Client: The target is a tetratricopeptide repeat protein from Gammaproteobacteria: VEIAHFYCVLALQAMGSDDLDRVMSLLKRADAADKQCARVSIMFGRIYMAQNDYAKAAESLQRVLSQDKELVSETLPMLQECYTHLPE

The starting nanobody, numbered sequentially along its chain, is: EVQLVESGGGQVETGGSLRLSCQASGSTFTIFGMAWFRQRPGKEREFVATINILLNEPTYGSSVKGRFTISRDNAKSTVYLQMNSLKPEDTAVYYCYARRIRGGSWGQGTQVTVSS

In silico complex, binder last:
């Protein structure tokens, strides 16, 4: 948890310098340190959506549903948006 | 594209309180943080408060710390600024800012006037 928080702080700093590759790398380290951190999964989802990678965004956001039920209401609208862009 | 609409501004006496709201619309899932800035008469736009989505942690400018509180609605793309113990020097146009991956978006501003 505190190792994951440390990587999240670094990721926020990288966002300030527009270094998206570093942001992604740091978020991956945060995820490795705490597989149950739903806010990291939400952030992956948001980044992938901004890149129009709705398949990866949906995959990331789906993890939130088992990680933290209190974040489901924030997550479902994003998942619905992803699905409007995916073949079905 | 993200659009921001501020509300809640107005006139209030010294010592009073106001609550500002900023509603985001459009591609709101691209927002990674929200902030309030203000521009006092004849001055440059200055930082007031921010809250990031990743850690959900607020940060304040020194002149408002302890008096202002920023908060976010988890289910809505809305950020609030509770302003207490207002002083005449808080008179300004208050702007909402949404940070995106590259750059950000500004609201139109809402006037806050604190009378003596």
């Amino acid at each position: 948890v505190e190792i994951a928080h440390f990587y999240c702080v670094l990721a926020l700093q990288a966002m300030g310098s527009d270094d998206l590759d570093r942001v992604m790398s740091l978020l991956k380290r945060a995820d490795a340190a705490d597989k149950q951190c739903a806010r990291v999964s939400i952030m992956f989802g948001r980044i992938y959506m901004a890149q129009n990678d709705y398949a990866k965004a949906a995959e990331s956001l789906q993890r939130v549903l088992s990680q933290d039920k209190e974040l489901v209401s924030e997550t479902l609208p994003m998942l619905q948006e992803c699905y409007t862009h995916l073949p079905e | 594209e993200v659009q921001l609409v501020e509300s809640g501004g107005g006139q209030v006496e010294t010592g009073g309180s106001l609550r500002l709201s900023c509603q985001a619309s459009g591609s709101t899932f691209t927002i990674f943080g929200m902030a309030w800035f203000r521009q006092r008469p004849g001055k440059e736009r200055e930082f007031v408060a921010t809250i990031n989505i990743l850690l959900n942690e607020p940060t304040y400018g020194s002149s408002v710390k302890g008096r202002f509180t920023i908060s976010r609605d988890n289910a809505k793309s809305t950020v609030y600024l509770q302003m207490n113990s207002l002083k005449p020097e808080d008179t300004a146009v208050y702007y909402c800012y949404a940070r995106r991956i590259r750059g950000g978006s500004w609201g139109q501003g809402t006037q806050v006037t604190v009378s003596s």

Consultant: Every structure here is computed, and every binding outcome is judged from those predicted interfaces rather than measured.

Client: Does Phe29Arg + Leu55Ile weaken or strengthen binding to the target?

Consultant: It weakens predicted binding. In the starting design, CDR1 Phe29 rests against target Met49, Met78 and Glu81 and hydrogen-bonds to Arg46 through its backbone, while CDR2 Leu55 lies against target His5, Cys8 and Leu12. The variant has no reliable placement. Disturbing both hydrophobic contact sites may be the cause, but I cannot divide the blame.

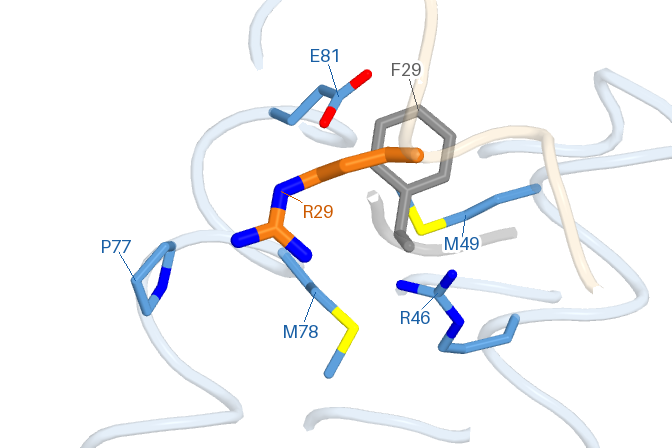
Phe29Arg near target Arg46, Met49, Met78 and Glu81, with the old side chain gray, the new one orange and target residues blue. Dashes in these pictures mark polar contacts in a single prediction; the text goes by what most predictions agree on, which may be fewer bonds.

Client: Does Leu55Ala + Ile101Arg improve binding, or is it a liability?

Consultant: It's a predicted liability, again without a dependable pose. Alanine removes most of the side chain covering target His5, Cys8 and Leu12. In CDR3, arginine puts a charge where Ile101 meets the nonpolar target Ile47. Either could be costly, and the starting design remains the incumbent.

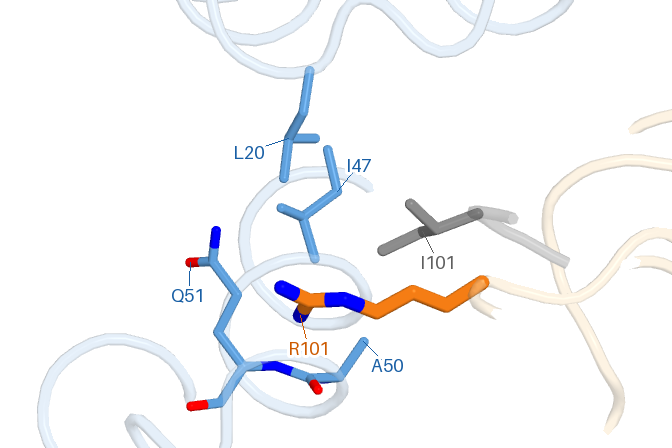
Ile101Arg, laid onto the earlier design's pose, near target Leu20, Ile47, Ala50 and Gln51.

Client: Is Phe29Tyr + Asn52Asp bad news for binding?

Consultant: No, good news: predicted binding rises, and both mutations carry forward. The contacts don't explain why. Tyr29 keeps target Met49 but loses Met78, Glu81 and the backbone bond to Arg46. CDR2 Asp52 touches target Leu12 just as asparagine does, and binder Ile101 loses target Ile47.

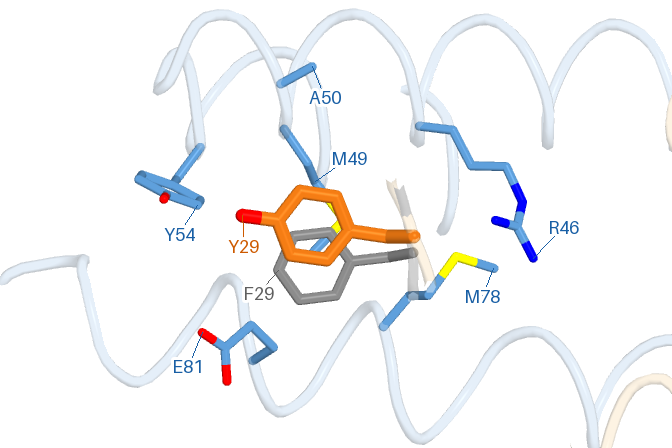
Phe29Tyr near target Arg46, Met49, Met78 and Glu81.

Client: Should Leu54Tyr + Leu55Gln be considered a downgrade from the incumbent?

Consultant: Yes, a predicted downgrade. CDR2 Leu54 nestles among target Cys8, Leu12, Leu27, Val40 and Met43. Tyrosine gives up Leu27 and Val40 for His5 and Arg39, suggesting the ring fits that hydrophobic pocket poorly. Gln55 hydrogen-bonds to target His5 but loses Cys8, Val9 and Leu12, and binder Glu57 loses its own His5 bond.

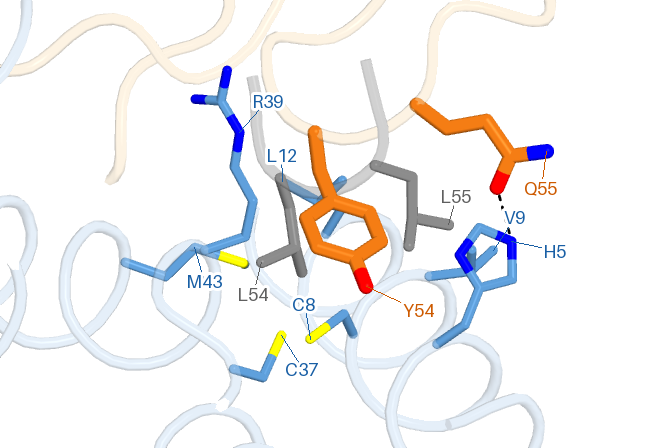
Leu54Tyr + Leu55Gln near target His5, Cys8, Val9, Leu12, Arg39 and Met43.

Client: Is binding to the target enhanced by Ile53Phe?

Consultant: Yes, enhanced in the prediction, making this the incumbent. In CDR2, Ile53 leans on target Met43 and Arg46, with a backbone hydrogen bond to Arg39, yet Phe53 only grazes those residues. Binder Ile101 does regain target Ile47, so the benefit may be indirect, through how the loops settle.

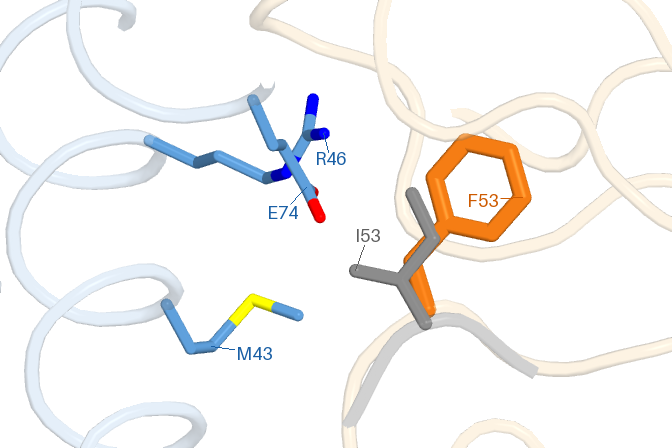
Ile53Phe near target Met43, Arg46 and Glu74.

Client: Does Leu55Pro improve binding to the target?

Consultant: No, it makes predicted binding far worse, with no convincing pose. This mutation comes alone, so position 55 clearly matters. Proline probably cannot match leucine's fit against target His5, Cys8 and Leu12, and its ring also constrains the loop's backbone.

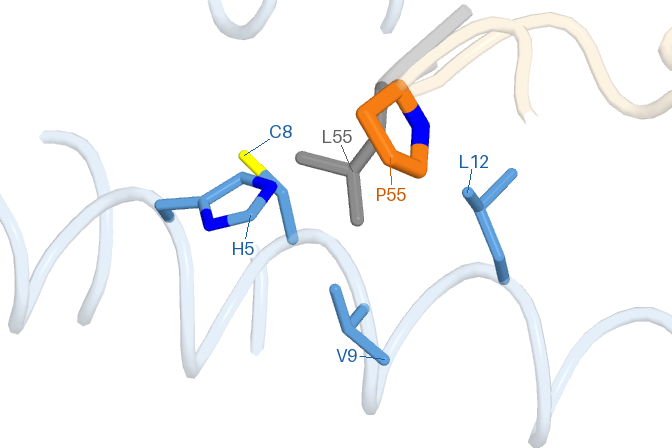
Leu55Pro near target His5, Cys8, Val9 and Leu12.

Client: Does Tyr29Phe + Asn56Asp weaken or strengthen binding?

Consultant: Neither; predicted binding is steady, so the incumbent stays. Tyr29 touches target Met49 and Ala50, whereas Phe29 meets Met49, Pro77, Met78 and Glu81 and restores the backbone bond to Arg46. In CDR2, Asp56 turns a simple contact with target Arg39 into a salt bridge. A richer-looking interface need not fare better.

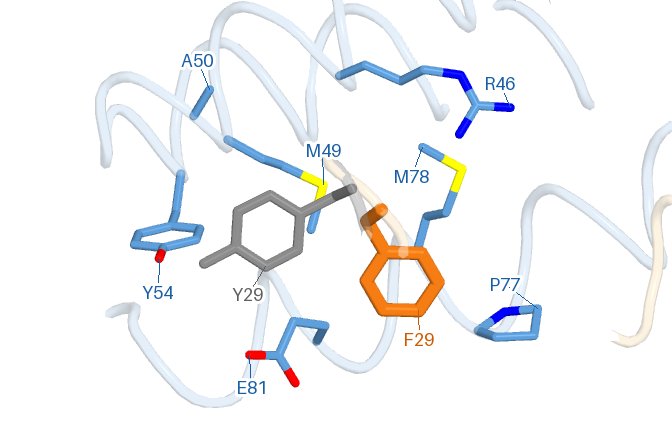
Tyr29Phe near target Arg46, Met49, Ala50, Pro77, Met78 and Glu81.

Client: Does Tyr29Phe + Leu55Gly improve binding, or is it a liability?

Consultant: It's a severe liability in the prediction, and the binder finds no trustworthy position. Phe29 is tolerated in the previous variant, so suspicion falls on glycine, which leaves no side chain to cover target His5, Cys8 and Leu12 and may loosen CDR2.

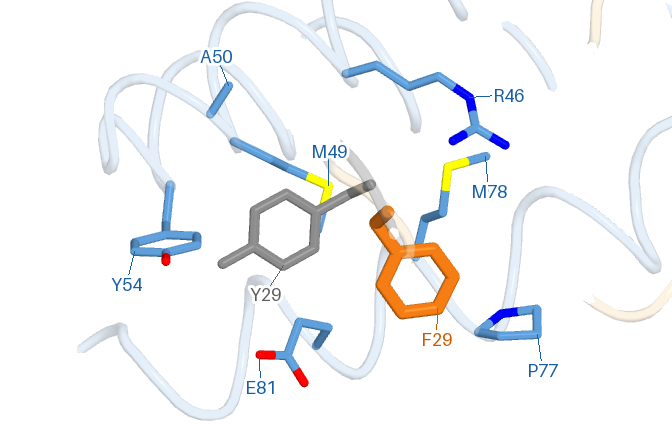
Tyr29Phe near target Arg46, Met49, Pro77, Met78 and Glu81.

Client: Is Phe53Leu + Leu55Ile bad news for binding?

Consultant: Yes, predicted binding suffers, although the new side chains make contact. Leu53 settles against target Arg46, and Ile55 keeps His5, Cys8 and Leu12 while adding Val9. However, binder Thr30 loses target Ala50, and binder Glu57 loses its hydrogen bond to His5. Even modest changes in shape may unsettle other parts of the interface.

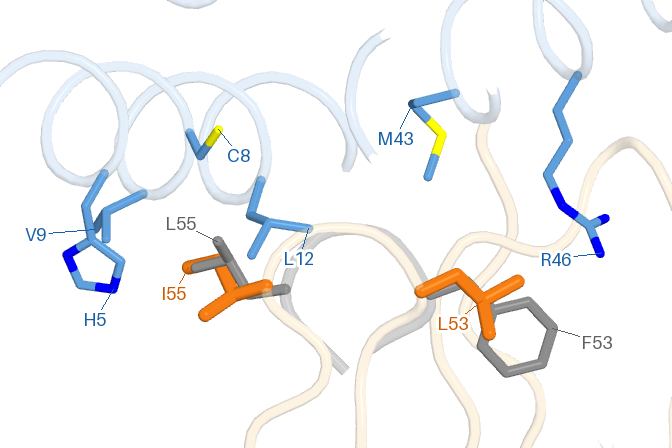
Phe53Leu + Leu55Ile near target His5, Cys8, Val9, Leu12, Met43 and Arg46.

Client: Should Arg99Lys + Arg102Tyr be considered a downgrade from the incumbent?

Consultant: No, a predicted upgrade, and both CDR3 mutations carry forward. Position 99 has no consistent target contact with either residue. Arg102 merely brushes target Asp18, while Tyr102 lies against Leu20 and Ala50. Covering that nonpolar patch may help, though the pair doesn't isolate tyrosine's contribution.

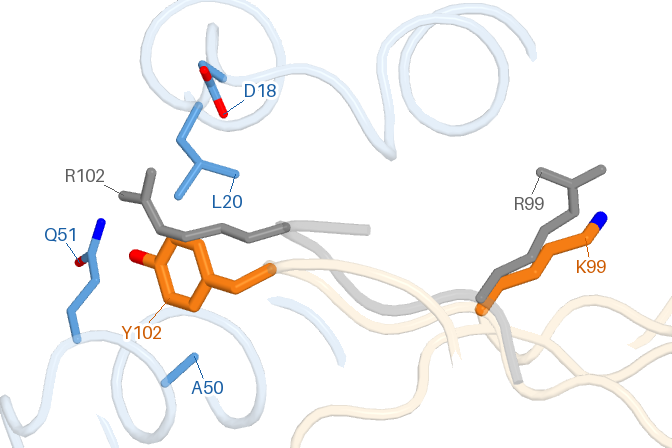
Arg99Lys + Arg102Tyr near target Asp18, Leu20, Ala50 and Gln51.

Client: Is binding enhanced by Phe53Arg + Leu55Phe?

Consultant: No, it is greatly diminished in the prediction, and no pose is credible. The incumbent's Phe53 now sits against target Arg46, so arginine there could bring positive charges together. Phe55 may also be the wrong shape for leucine's place against target His5, Cys8, Val9 and Leu12.

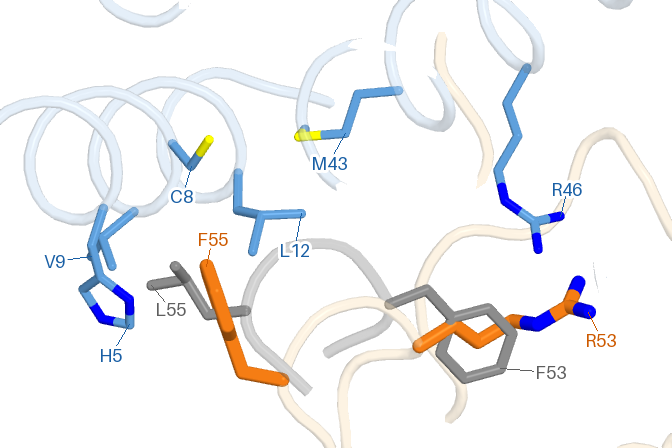
Phe53Arg + Leu55Phe near target His5, Cys8, Val9, Leu12, Met43 and Arg46.

Client: Does Leu54Tyr + Leu55Met improve binding?

Consultant: No, it makes predicted binding much worse, and the binder shifts on the target. Tyr54 again misses target Leu27 and Val40. Met55 touches target His5 and Arg39, abandoning Cys8, Val9 and Leu12, and binder Glu57 loses its His5 bond. New contacts from binder Phe32 to target Arg46 and Ile47 apparently cannot compensate for the two leucines.

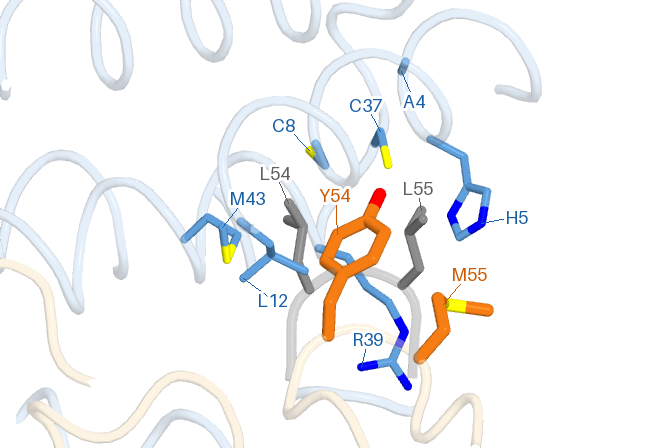
Leu54Tyr + Leu55Met near target His5, Cys8, Leu12, Arg39 and Met43.

Client: Does Phe32Leu + Phe53Leu weaken or strengthen binding?

Consultant: It weakens predicted binding. CDR1 Leu32 retains phenylalanine's contacts with target Met15 and Met43, while Leu53 keeps target Arg46 and adds a backbone bond to Arg39. Other hydrogen bonds appear, but binder Asn56 loses target Arg39 and binder Tyr102 loses target Ala50. Both variants containing Phe53Leu fall behind, which hints that the ring is useful.

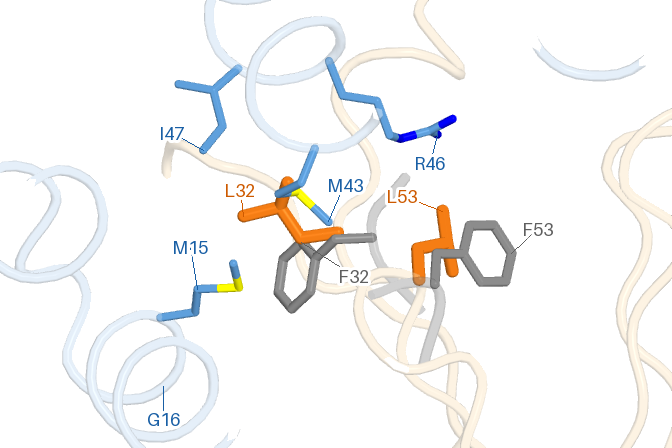
Phe32Leu + Phe53Leu near target Met15, Met43, Arg46 and Ile47.

Client: Does Leu55Gln + Glu57Asp improve binding, or is it a liability?

Consultant: It's a major predicted liability, leaving the pose uncertain. Glutamine puts a polar amide where leucine covers target His5, Cys8, Val9 and Leu12. Aspartate is shorter than CDR2 Glu57 and may not reach its hydrogen-bond partner, target His5. Both mutations thus threaten the same helical stretch.

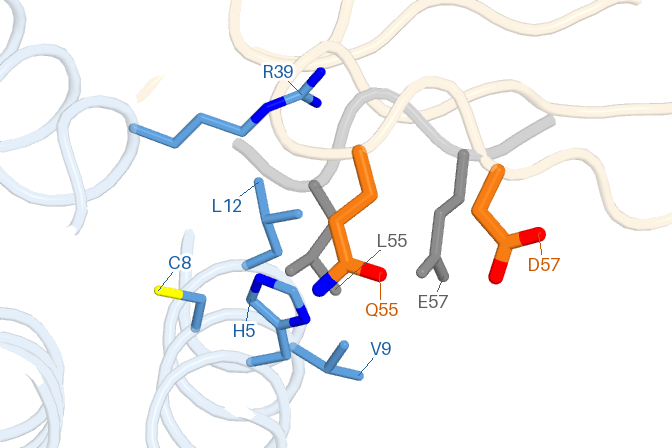
Leu55Gln + Glu57Asp near target His5, Cys8, Val9, Leu12 and Arg39.

Client: Is Phe32Leu + Tyr102Arg bad news for binding?

Consultant: No, predicted binding rises, giving a new incumbent. Leu32 keeps target Met15 and Met43 and adds Arg46. Arg102 gives up tyrosine's packing and only skims target Asp18 and Leu20, so that ring is dispensable here. Binder Lys99 gains a salt bridge to target Asp18, Tyr29 a backbone bond to Arg46, and Thr30 a contact with Met49, though Leu55 loses Val9. The gain may reflect this wider adjustment. It also makes Leu32 a less likely culprit in the earlier pairing with Leu53.

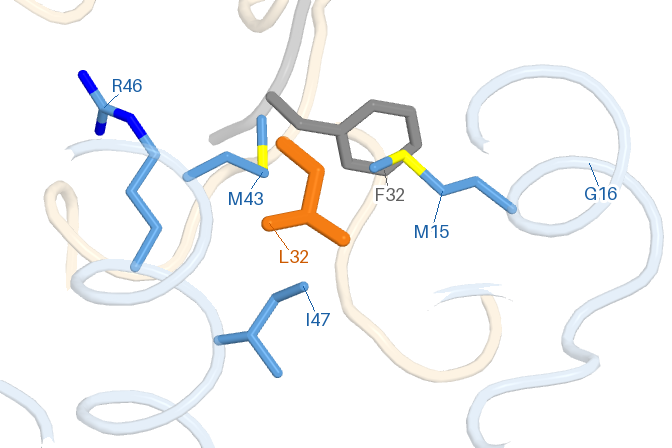
Phe32Leu near target Met15, Gly16, Met43, Arg46 and Ile47.

Client: Should Tyr29Phe + Ile101Leu be considered a downgrade from the incumbent?

Consultant: No, essentially a lateral move in the prediction, so the incumbent stays. Phe29 reproduces tyrosine's current contacts with target Met49, Pro77, Met78 and Glu81, and its backbone bond to Arg46, suggesting the hydroxyl adds little. Leu101 keeps target Ile47 and Ala50 and adds Leu20 without evident benefit.

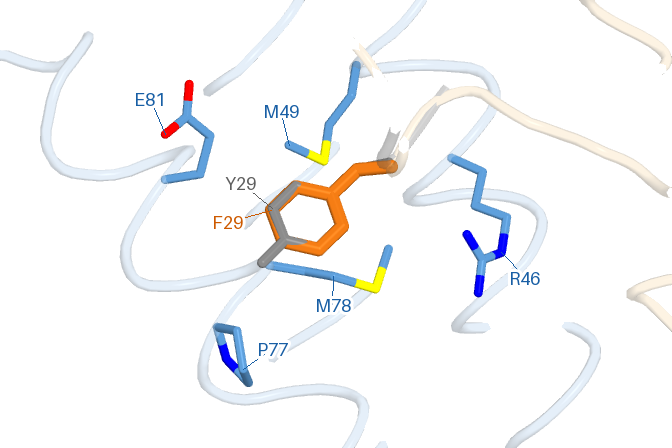
Tyr29Phe near target Arg46, Met49, Pro77, Met78 and Glu81.

Client: Which design is best overall?

Consultant: The incumbent, carrying Phe29Tyr + Phe32Leu + Asn52Asp + Ile53Phe + Arg99Lys, with position 102 back at its original arginine. Its interface is confidently modelled, and its predicted binding is far better than the starting design's.

Its sequence is: EVQLVESGGGQVETGGSLRLSCQASGSTYTILGMAWFRQRPGKEREFVATIDFLLNEPTYGSSVKGRFTISRDNAKSTVYLQMNSLKPEDTAVYYCYAKRIRGGSWGQGTQVTVSS

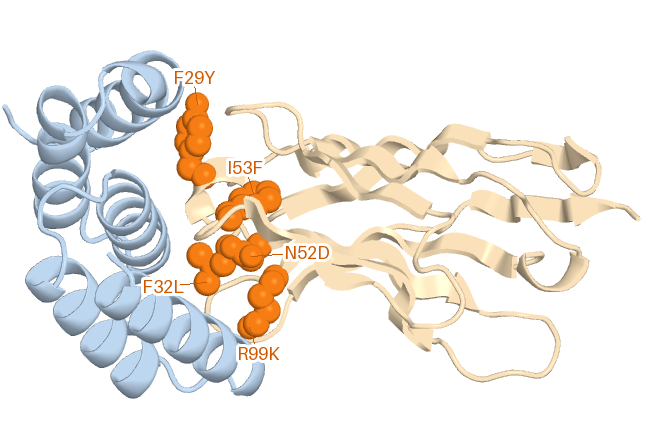
The whole final complex, with the target pale blue, the binder pale orange and side chains that differ from the start as orange spheres.

Client: What does this target want from a binder?

Consultant: The predictions favor well-fitted hydrophobic side chains against its helices. Binder Leu54 occupies the pocket of target Cys8, Leu12, Leu27, Val40 and Met43, and Leu55 covers His5, Cys8 and Leu12. Every variant replacing either leucine falls behind, although only proline at 55 is tried alone.

They also favor tyrosine or phenylalanine at binder position 29, against target Met49, Pro77, Met78 and Glu81; leucine at 32, in the best design's context, against Met15, Met43 and Arg46; and isoleucine or leucine at 101, against Ile47 and Ala50. Phenylalanine is preferred at 53 despite little direct contact.

Polar contacts complete the modelled interface: binder Glu57 pairs with target His5, Lys99 and the Gly103 backbone with Asp18, the Tyr29 backbone with Arg46, and framework Arg72 with Glu74, though Arg72 also sits near the like-charged target Arg39 and Arg46.

The predictions argue against tyrosine at binder position 54, any of the tried replacements at 55 and, more tentatively, leucine at 53 or arginine at 29, 53 or 101. They favor preserving the hydrophobic fit over trading it for extra hydrogen bonds.